User: The target is a Bet v I/Major latex protein domain-containing protein from Bacillota, possibly just one domain of it.

Target sequence: MINSNNTTLLNVKLNSTEKKITNIEHVNCIMSVSYRIKDDKVMLWFQTSCKEGNNVIFEMECEYKCSIEEYDDEKEKIMNLVSNVSPKVEELVALFTSQMLVDA

Starting minibinder, 76 residues: SRKRKRRARGKAVEKEGAESPEELAALLAAAEDELEYEVDEDAEGEAPVTFHIVTNLGNPGKYRASATAVEEEEED

Computed backbone of the complex, before any changes:
């Protein structure tokens, strides 16, 4: 059981272009992450763009609130938080892209 | 090459190869270390850095990462 950091998803905004994915191997997901530190909390904003080649399939913005409790080095804490939350954002991307595939 | 030793004024070199959160954290730290900006002891507020993480959906969980310093261009 791992409870070193608590992470809460606060909001998600998704804007679809109505395009369907034809070849998943050509789809790149770019996550631009900004953060703000308040007291013992870190706010993370993920601005995500999912593209097949040059075609934008959707854009997604996610905001997370994270508590930092167990690290002595503040830079290390931030890097650990971003790296631990990124897979969660990928889970959302996977969920949405699974509903945007061209039917065979 | 010695020319790539120019100071990154607002961008870090893109790094590859992370396949775990621990490895991604290391890439982000390395990218952030390439940026030159002053450390502020009162670090509350908006971060001076934006991280960029890229993955391909055909190869999920494998990351490329870089960082960009958030600075205003001085215009006038």
């Amino acid at each position: 059981m791992i409870n070193s950091n608590n992470t809460t998803l606060l909001n998600v905004k998704l804007n679809s272009t109505e395009k369907k994915i034809t070849n998943i191997e050509h789809v790149n997901c770019i996550m631009s992450v900004s953060y703000r530190i308040k007291d013992d909390k870190v706010m993370l904003w993920f601005q995500t763009s999912c593209k097949e080649g040059n075609n934008v399939i959707f854009e997604m913005e996610c905001e997370y609130k994270c508590s930092i409790e167990e690290y002595d080095d503040e830079k290390e804490k931030i890097m650990n938080l971003v790296s631990n939350v990124s897979p969660k954002v990928e889970e959302l991307v996977a969920l949405f892209t699974s509903q945007m595939l061209v039917d065979a | 090459s010695r020319k790539r030793k120019r100071r990154a004024r607002g961008k870090a070199v893109e790094k590859e190869g992370a396949e775990s959160p621990e490895e991604l954290a290391a890439l982000l730290a390395a990218a952030e270390d390439e940026l030159e900006y002053e450390v502020d002891e009162d670090a509350e507020g908006e971060a001076p850095v934006t991280f960029h993480i890229v993955t391909n959906l055909g190869n999920p969980g494998k990351y490329r990462a870089s960082a960009t310093a958030v600075e205003e261009e001085e215009e006038d």

Where does the binder sit?

Advisor: Its third strand pairs with the target strand running from Val27 to Tyr35, while its first helix lies against target Lys75, Met79, Val82 and Ser83. All structures and outcomes here are computed, not measured. Mutations are made in the binder, always on the best design so far, called the template.

User: Helix residue Leu24 touches target Ser83, Leu28 meets target Met79 and Val82, and loop residue Ala47 pairs with target Tyr35. Does Leu24→Met + Leu28→Trp + Ala47→Ser weaken binding?

Advisor: Yes, it is predicted to be far weaker, with no reliable placement on the target. Tryptophan may be too bulky between the helices, though its effect is not isolated.

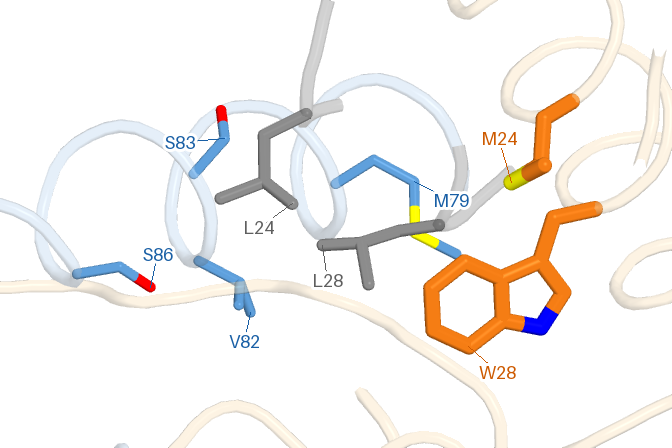
Leu28→Trp and Leu24→Met overlaid on the template's pose, with old side chains gray, new ones orange, and target Met79, Val82 and Ser83 blue. Each close-up shows one of several predicted models, with close polar atoms joined by dashes; some don't hold up in repeat predictions, and the text doesn't count them.

User: In the loops, Glu44 has no steady contact and Gly58 makes a backbone hydrogen bond with target Ile24. Would Glu44→Lys + Gly58→Ile improve on the template?

Advisor: No, a large predicted setback, with no dependable complex. The loop may need a backbone shape that glycine adopts more easily than branched isoleucine.

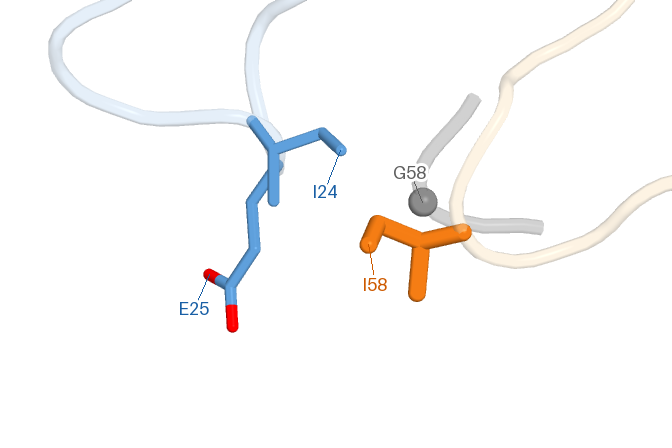
Gly58→Ile beside target Ile24 and Glu25.

User: Helix residue Ala25 touches target Met79, while loop residues Ala43 and Glu44 lack steady partners. Could you tell me whether Ala25→Val + Ala43→Glu + Glu44→Gln improves affinity?

Advisor: No, predicted affinity is about steady, so the template stays. Val25 touches target Met79 and Asn80 and gains a backbone hydrogen bond to target Ser83, but binder Pro21 loses its own, perhaps an even trade.

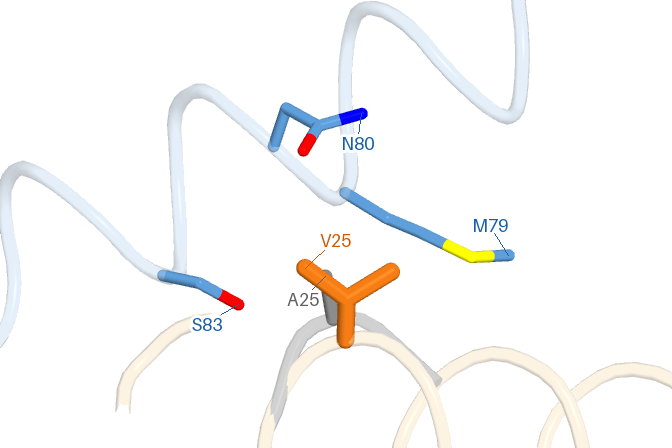
Ala25→Val with target Met79, Asn80 and Ser83.

User: On the pairing strand, Thr50 touches target Ser32, and Phe51 pairs with target Val33 while resting against target Tyr35 and Met79. Is the binder worse after Thr50→Asn + Phe51→Ile?

Advisor: Yes, it is predicted to bind far worse and has no clear position. Isoleucine may fail to bridge the target's strand and helix as the ring does.

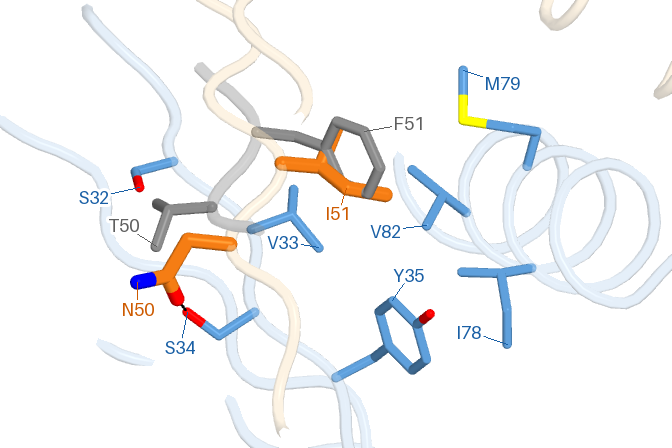
Phe51→Ile and Thr50→Asn near target Ser32, Tyr35 and Met79.

User: Loop residue Asn56 hydrogen-bonds to target Asn28 and the backbone of target Glu25 and Val27, while Ala43 has no steady partner. Weaker or stronger with Ala43→Ile + Asn56→Ile?

Advisor: Much weaker in the prediction, with no convincing fit. Isoleucine's side chain cannot form hydrogen bonds, a plausible cause.

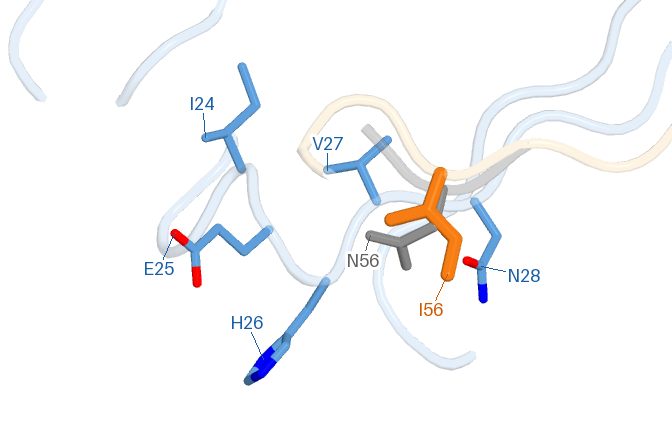
Asn56→Ile near target Glu25, Val27 and Asn28.

User: Loop residue Leu57 sits among target Ile24, Val27, Val93 and Thr97, bonding to that Val27 backbone. Does Leu57→Pro make a weaker binder?

Advisor: No, a stronger one is predicted, and it becomes the template. Pro57 keeps those neighbours and adds target Cys29. Its backbone hydrogen bond goes, as do those from binder Asn56 to target Asn28 and binder Gly58 to target Ile24. A stiffer loop fitting this largely nonpolar patch may outweigh the losses.

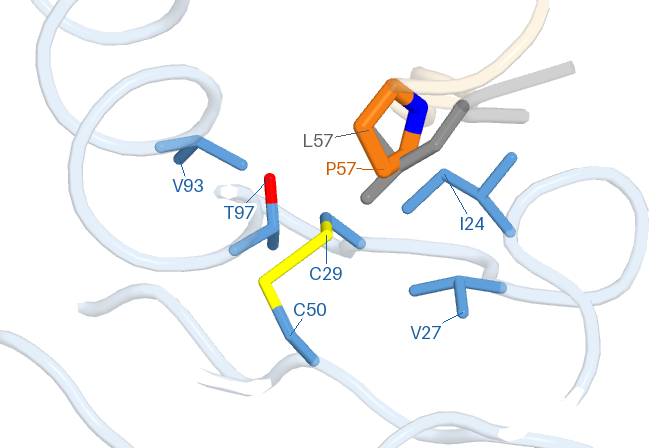
Leu57→Pro among target Ile24, Val27, Cys29, Val93 and Thr97.

User: Thr50 touches target Ser32, and further along the strand Thr55 pairs with target Cys29 and touches target Glu90. Would switching to Thr50→Val + Thr55→Gln be an improvement?

Advisor: No, a predicted setback. Both positions keep their contacts, but binder Pro57 loses target Val93. The longer glutamine may nudge the neighbouring loop.

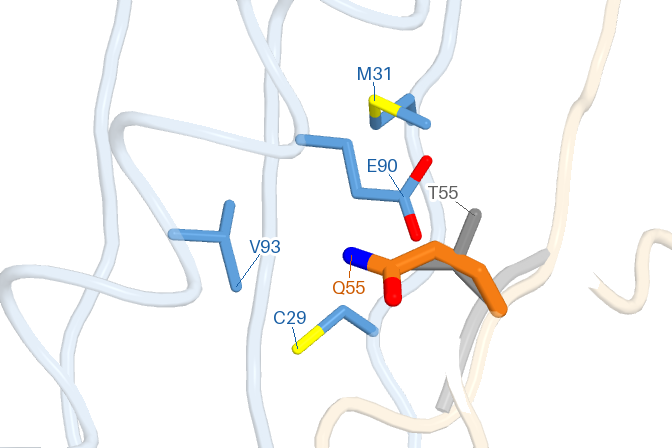
Thr55→Gln near target Cys29, Glu90 and Val93.

User: Helix residue Glu32 forms a salt bridge with target Lys75 and touches target Met79. In the loops, Pro48 grazes target Tyr35 and Pro60 target Glu90. Does Glu32→Asp + Pro48→Lys + Pro60→Asn improve affinity?

Advisor: No, predicted affinity drops sharply, and the placement is unreliable. Aspartate keeps the charge, so loosening two loops by removing their prolines is a reasonable suspect.

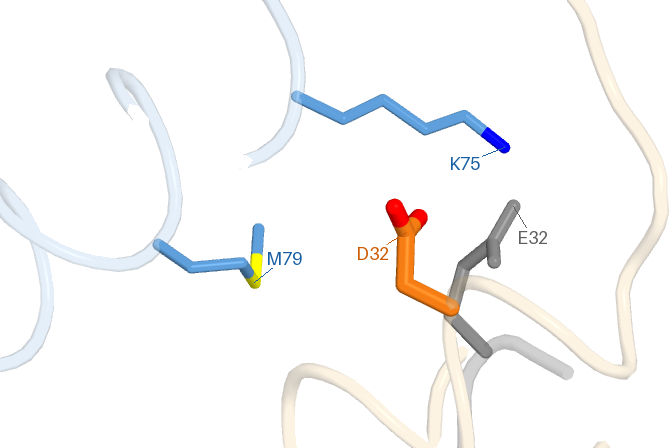
Glu32→Asp with target Lys75 and Met79.

User: Leu28 meets target Met79 and Val82, Glu32 bridges to target Lys75, and Thr50 touches target Ser32. Is Leu28→Lys + Glu32→Arg + Thr50→Asp worse than the template?

Advisor: Yes, far worse by prediction, with no settled complex. Lysine probably brings charge into a greasy contact, and arginine may repel target Lys75.

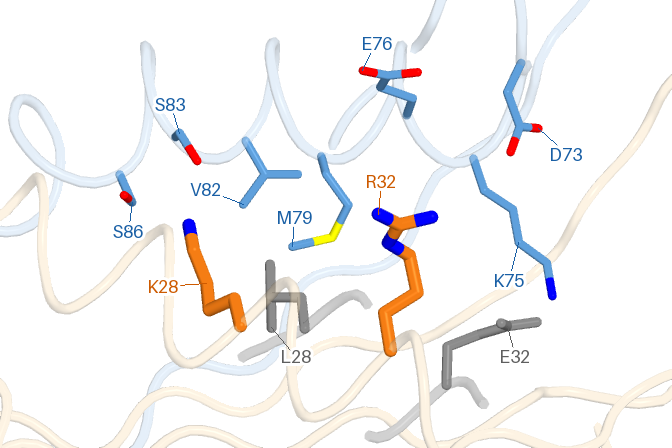
Leu28→Lys and Glu32→Arg near target Lys75, Met79 and Val82.

User: Leu28 lies against target Met79 and Val82. On the strand, His52 hydrogen-bonds to target Ser32, and Ile53 pairs with and leans on target Met31. Weaker or stronger with Leu28→Phe + His52→Arg + Ile53→Met?

Advisor: Far weaker, as modelled, with no trustworthy arrangement. Larger or longer side chains may crowd both helix and strand.

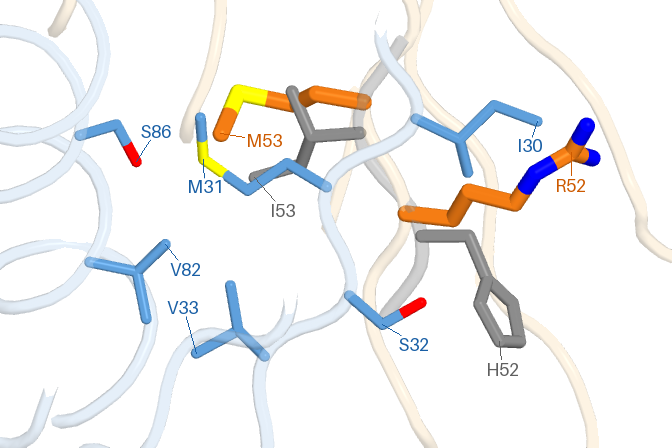
Ile53→Met and His52→Arg near target Met31 and Ser32.

User: Glu32 contacts target Lys75 and Met79, while Glu73, on the fourth strand, has no steady contact. Does Glu32→Asp + Glu73→Ile weaken the binder?

Advisor: No, it is predicted to be stronger, and both mutations carry forward. Asp32 keeps the salt bridge and the methionine contact, and Ile73 has no steady partner. Binder Val49 gains target Tyr35, while binder Ala29 loses target Met79 and binder Gly45 its bond to target Ile37. These shifts do not clearly explain the gain, but tolerance of aspartate points to the proline replacements in the earlier Asp32 mutant.

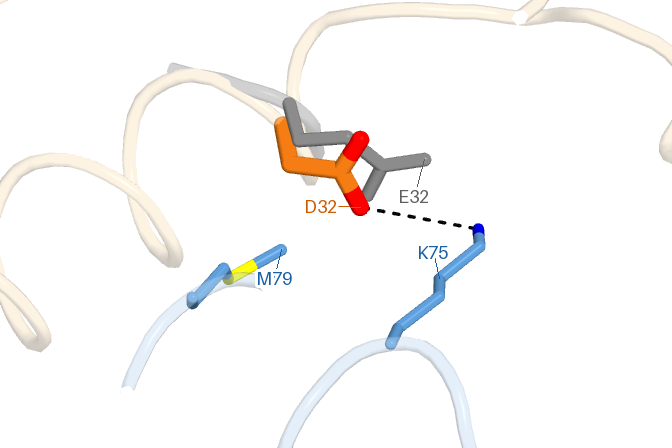
Glu32→Asp beside target Lys75 and Met79.

User: Leu28 rests on the target helix, and His52 bonds to target Ser32. Would Leu28→Gln + His52→Asp improve on this template?

Advisor: No, a major predicted setback, leaving the binding position uncertain. Glutamine may weaken nonpolar packing, and aspartate may be too short to replace histidine's hydrogen bond.

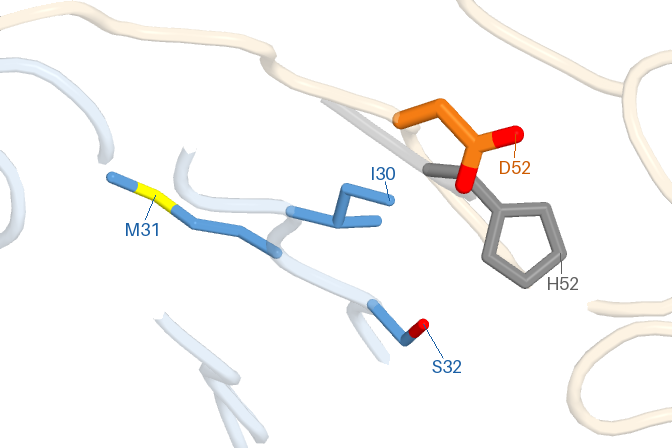
His52→Asp near target Ile30, Met31 and Ser32.

User: Leu24 touches target Ser83, Ala25 skims target Met79, Asn80 and Ser83, and strand residue Val49 meets target Tyr35. Can you say whether Leu24→Met + Ala25→Leu + Val49→Ala raises affinity?

Advisor: Computed affinity falls steeply, with no reliable docking. Leucine at 25 may push the helices apart, while alanine offers the tyrosine less surface.

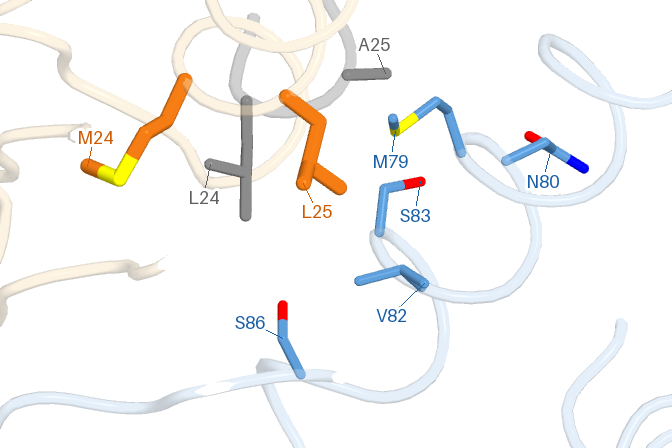
Ala25→Leu and Leu24→Met near target Met79, Asn80 and Ser83.

User: Loop residue Glu46 brushes target Tyr35 and Arg36, Thr50 touches target Ser32, and Glu75, in the tail, has no steady contact. Is the binder worse after Glu46→Ala + Thr50→Val + Glu75→Asp?

Advisor: No, it is predicted to bind better, and all three join the template. Ala46 grazes target Ser34, Tyr35 and Arg36, Val50 keeps target Ser32, and binder Ala25 settles against target Met79. Valine suits strands, but no single mutation can be credited. Its presence here suggests that Thr55→Gln drove the earlier Val50 mutant's decline.

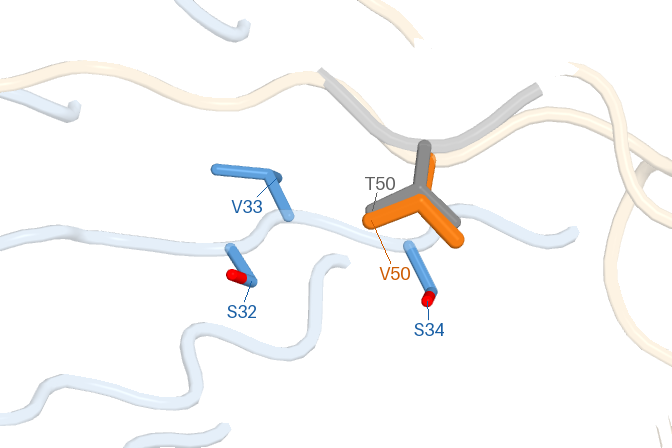
Thr50→Val beside target Ser32, Val33 and Ser34.

User: Leu28 now touches target Val82, Ile53 lies on target Met31, and fourth-strand Tyr63 hydrogen-bonds to target Glu90. Weaker or stronger with Leu28→Met + Ile53→Leu + Tyr63→Phe?

Advisor: Much weaker, by prediction. Met28 spreads over target Met79, Val82 and Ser83, Leu53 shifts its side chain to target Val33, and binder Phe51 loses target Tyr35. Phe63 touches target Met31, Ser86 and Glu90 but lacks the bonding hydroxyl. The added contacts apparently cannot replace the lost ones.

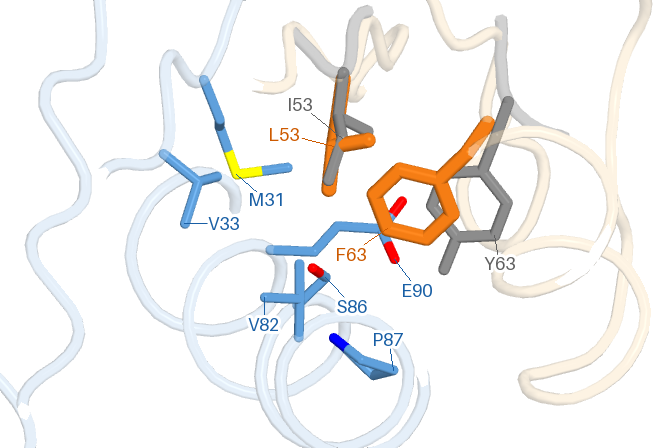
Ile53→Leu and Tyr63→Phe near target Met31, Val33 and Glu90.

User: Phe51 spans target Tyr35 and Met79, Gly58 grazes target Ile24, and Tyr63 bonds to target Glu90. Does Phe51→Ala + Gly58→Asn + Tyr63→Arg weaken binding?

Advisor: Yes, greatly in the prediction, and no clear complex emerges. Losing both rings probably removes packing that arginine cannot make up for, even near a glutamate.

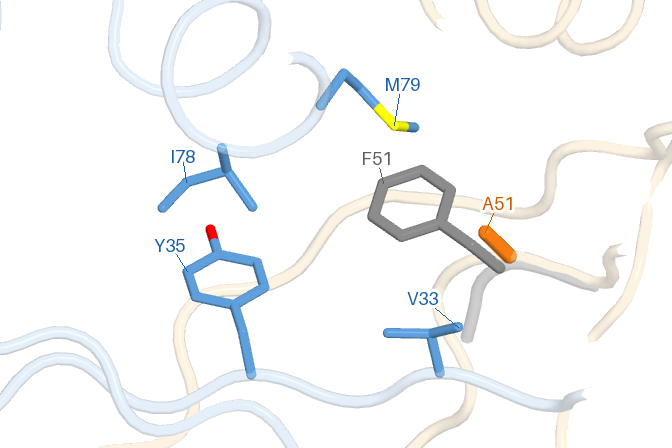
Phe51→Ala near target Val33, Tyr35, Ile78 and Met79.

User: Leu24 touches target Ser83, Asp32 bridges to target Lys75, and loop residue Gly45 skims target Arg36. Would moving to Leu24→Ile + Asp32→Asn + Gly45→Lys help?

Advisor: No, a large setback is predicted. Ile24 and Lys45 keep similar contacts, and Asn32 still touches target Met79 but loses the salt bridge. Binder Pro57 also loses target Val93. The missing negative charge may matter, as may placing lysine near an arginine.

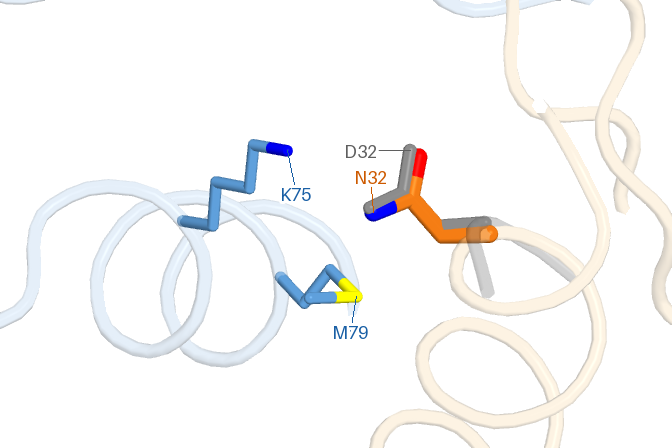
Asp32→Asn with target Lys75 and Met79.

User: Ala46 brushes target Ser34 through Arg36, Phe51 meets target Tyr35 and Met79, and fourth-strand Arg64 grazes target Asn28. Does Ala46→Asp + Phe51→Trp + Arg64→Glu improve affinity?

Advisor: No, expected affinity drops a long way. Trp51 keeps its partners and adds target Ile78 and Val82, Asp46 stays peripheral, and Glu64 has no steady contact. Binder Ala25 loses target Met79, and binder Glu44 its backbone bond to target Arg36. The bigger ring or added negative charge may be responsible, but the contacts do not settle it.

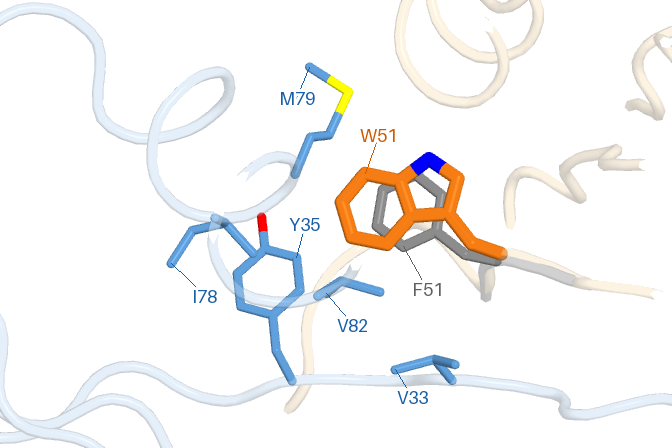
Phe51→Trp among target Tyr35, Ile78, Met79 and Val82.

User: Strand residue Val54 touches target Ile30, and Pro57 nestles among target Ile24, Val27, Cys29, Val93 and Thr97. Is Val54→Leu + Pro57→Phe worse than the template?

Advisor: Yes, it is predicted to bind far worse, without a dependable placement. Phenylalanine may overfill the patch while giving up proline's rigidity.

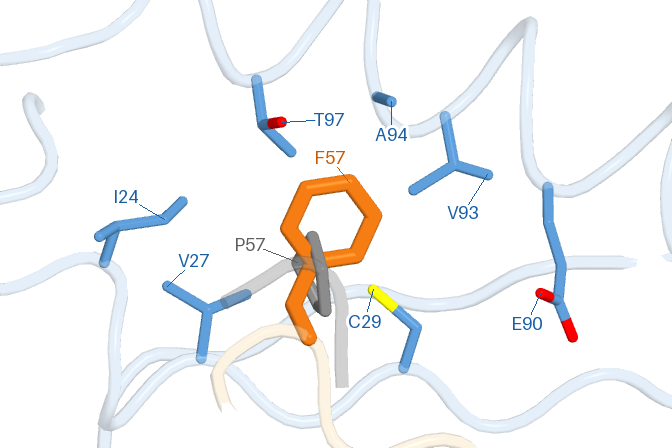
Pro57→Phe among target Ile24, Val27, Cys29, Val93 and Thr97.

User: Which design is best overall?

Advisor: The one carrying Glu32→Asp + Glu46→Ala + Thr50→Val + Leu57→Pro + Glu73→Ile + Glu75→Asp. It is predicted to bind far better than the start, with a confidently modelled interface.

Final sequence: SRKRKRRARGKAVEKEGAESPEELAALLAAADDELEYEVDEDAEGAAPVVFHIVTNPGNPGKYRASATAVEEIEDD

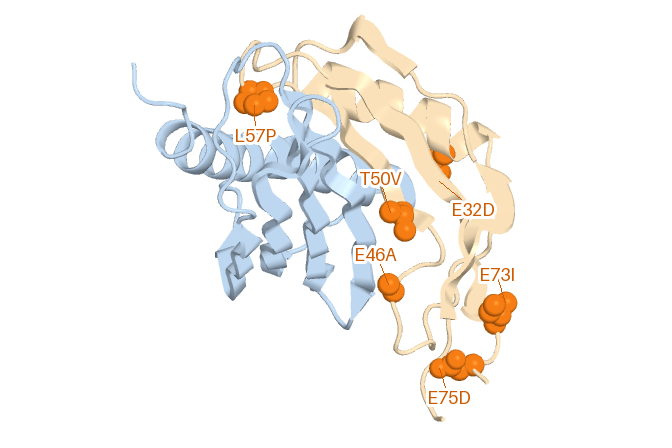
The final complex, with the target pale blue, the binder pale orange and side chains that differ from the start as orange spheres.

User: What does this target want from a binder?

Advisor: The predictions favor a strand paired with target Cys29, Met31 and Val33, carrying phenylalanine at binder position 51 and isoleucine at 53. On the helix, they favor leucines at 24 and 28, a small residue at 25, and an acid at 32 facing target Lys75. Compact proline at 57 suits the patch around target Val27 and Val93, and is the only mutation tested alone. Binder His52, Asn56 and Tyr63 supply hydrogen bonds that appear worth keeping.

The warnings are inferred from combined mutations: avoid extra bulk at 28 or 57, polar residues at 28, resizing the ring at 51, removing the charge at 32, and replacing the loop residues Pro48, Gly58 and Pro60.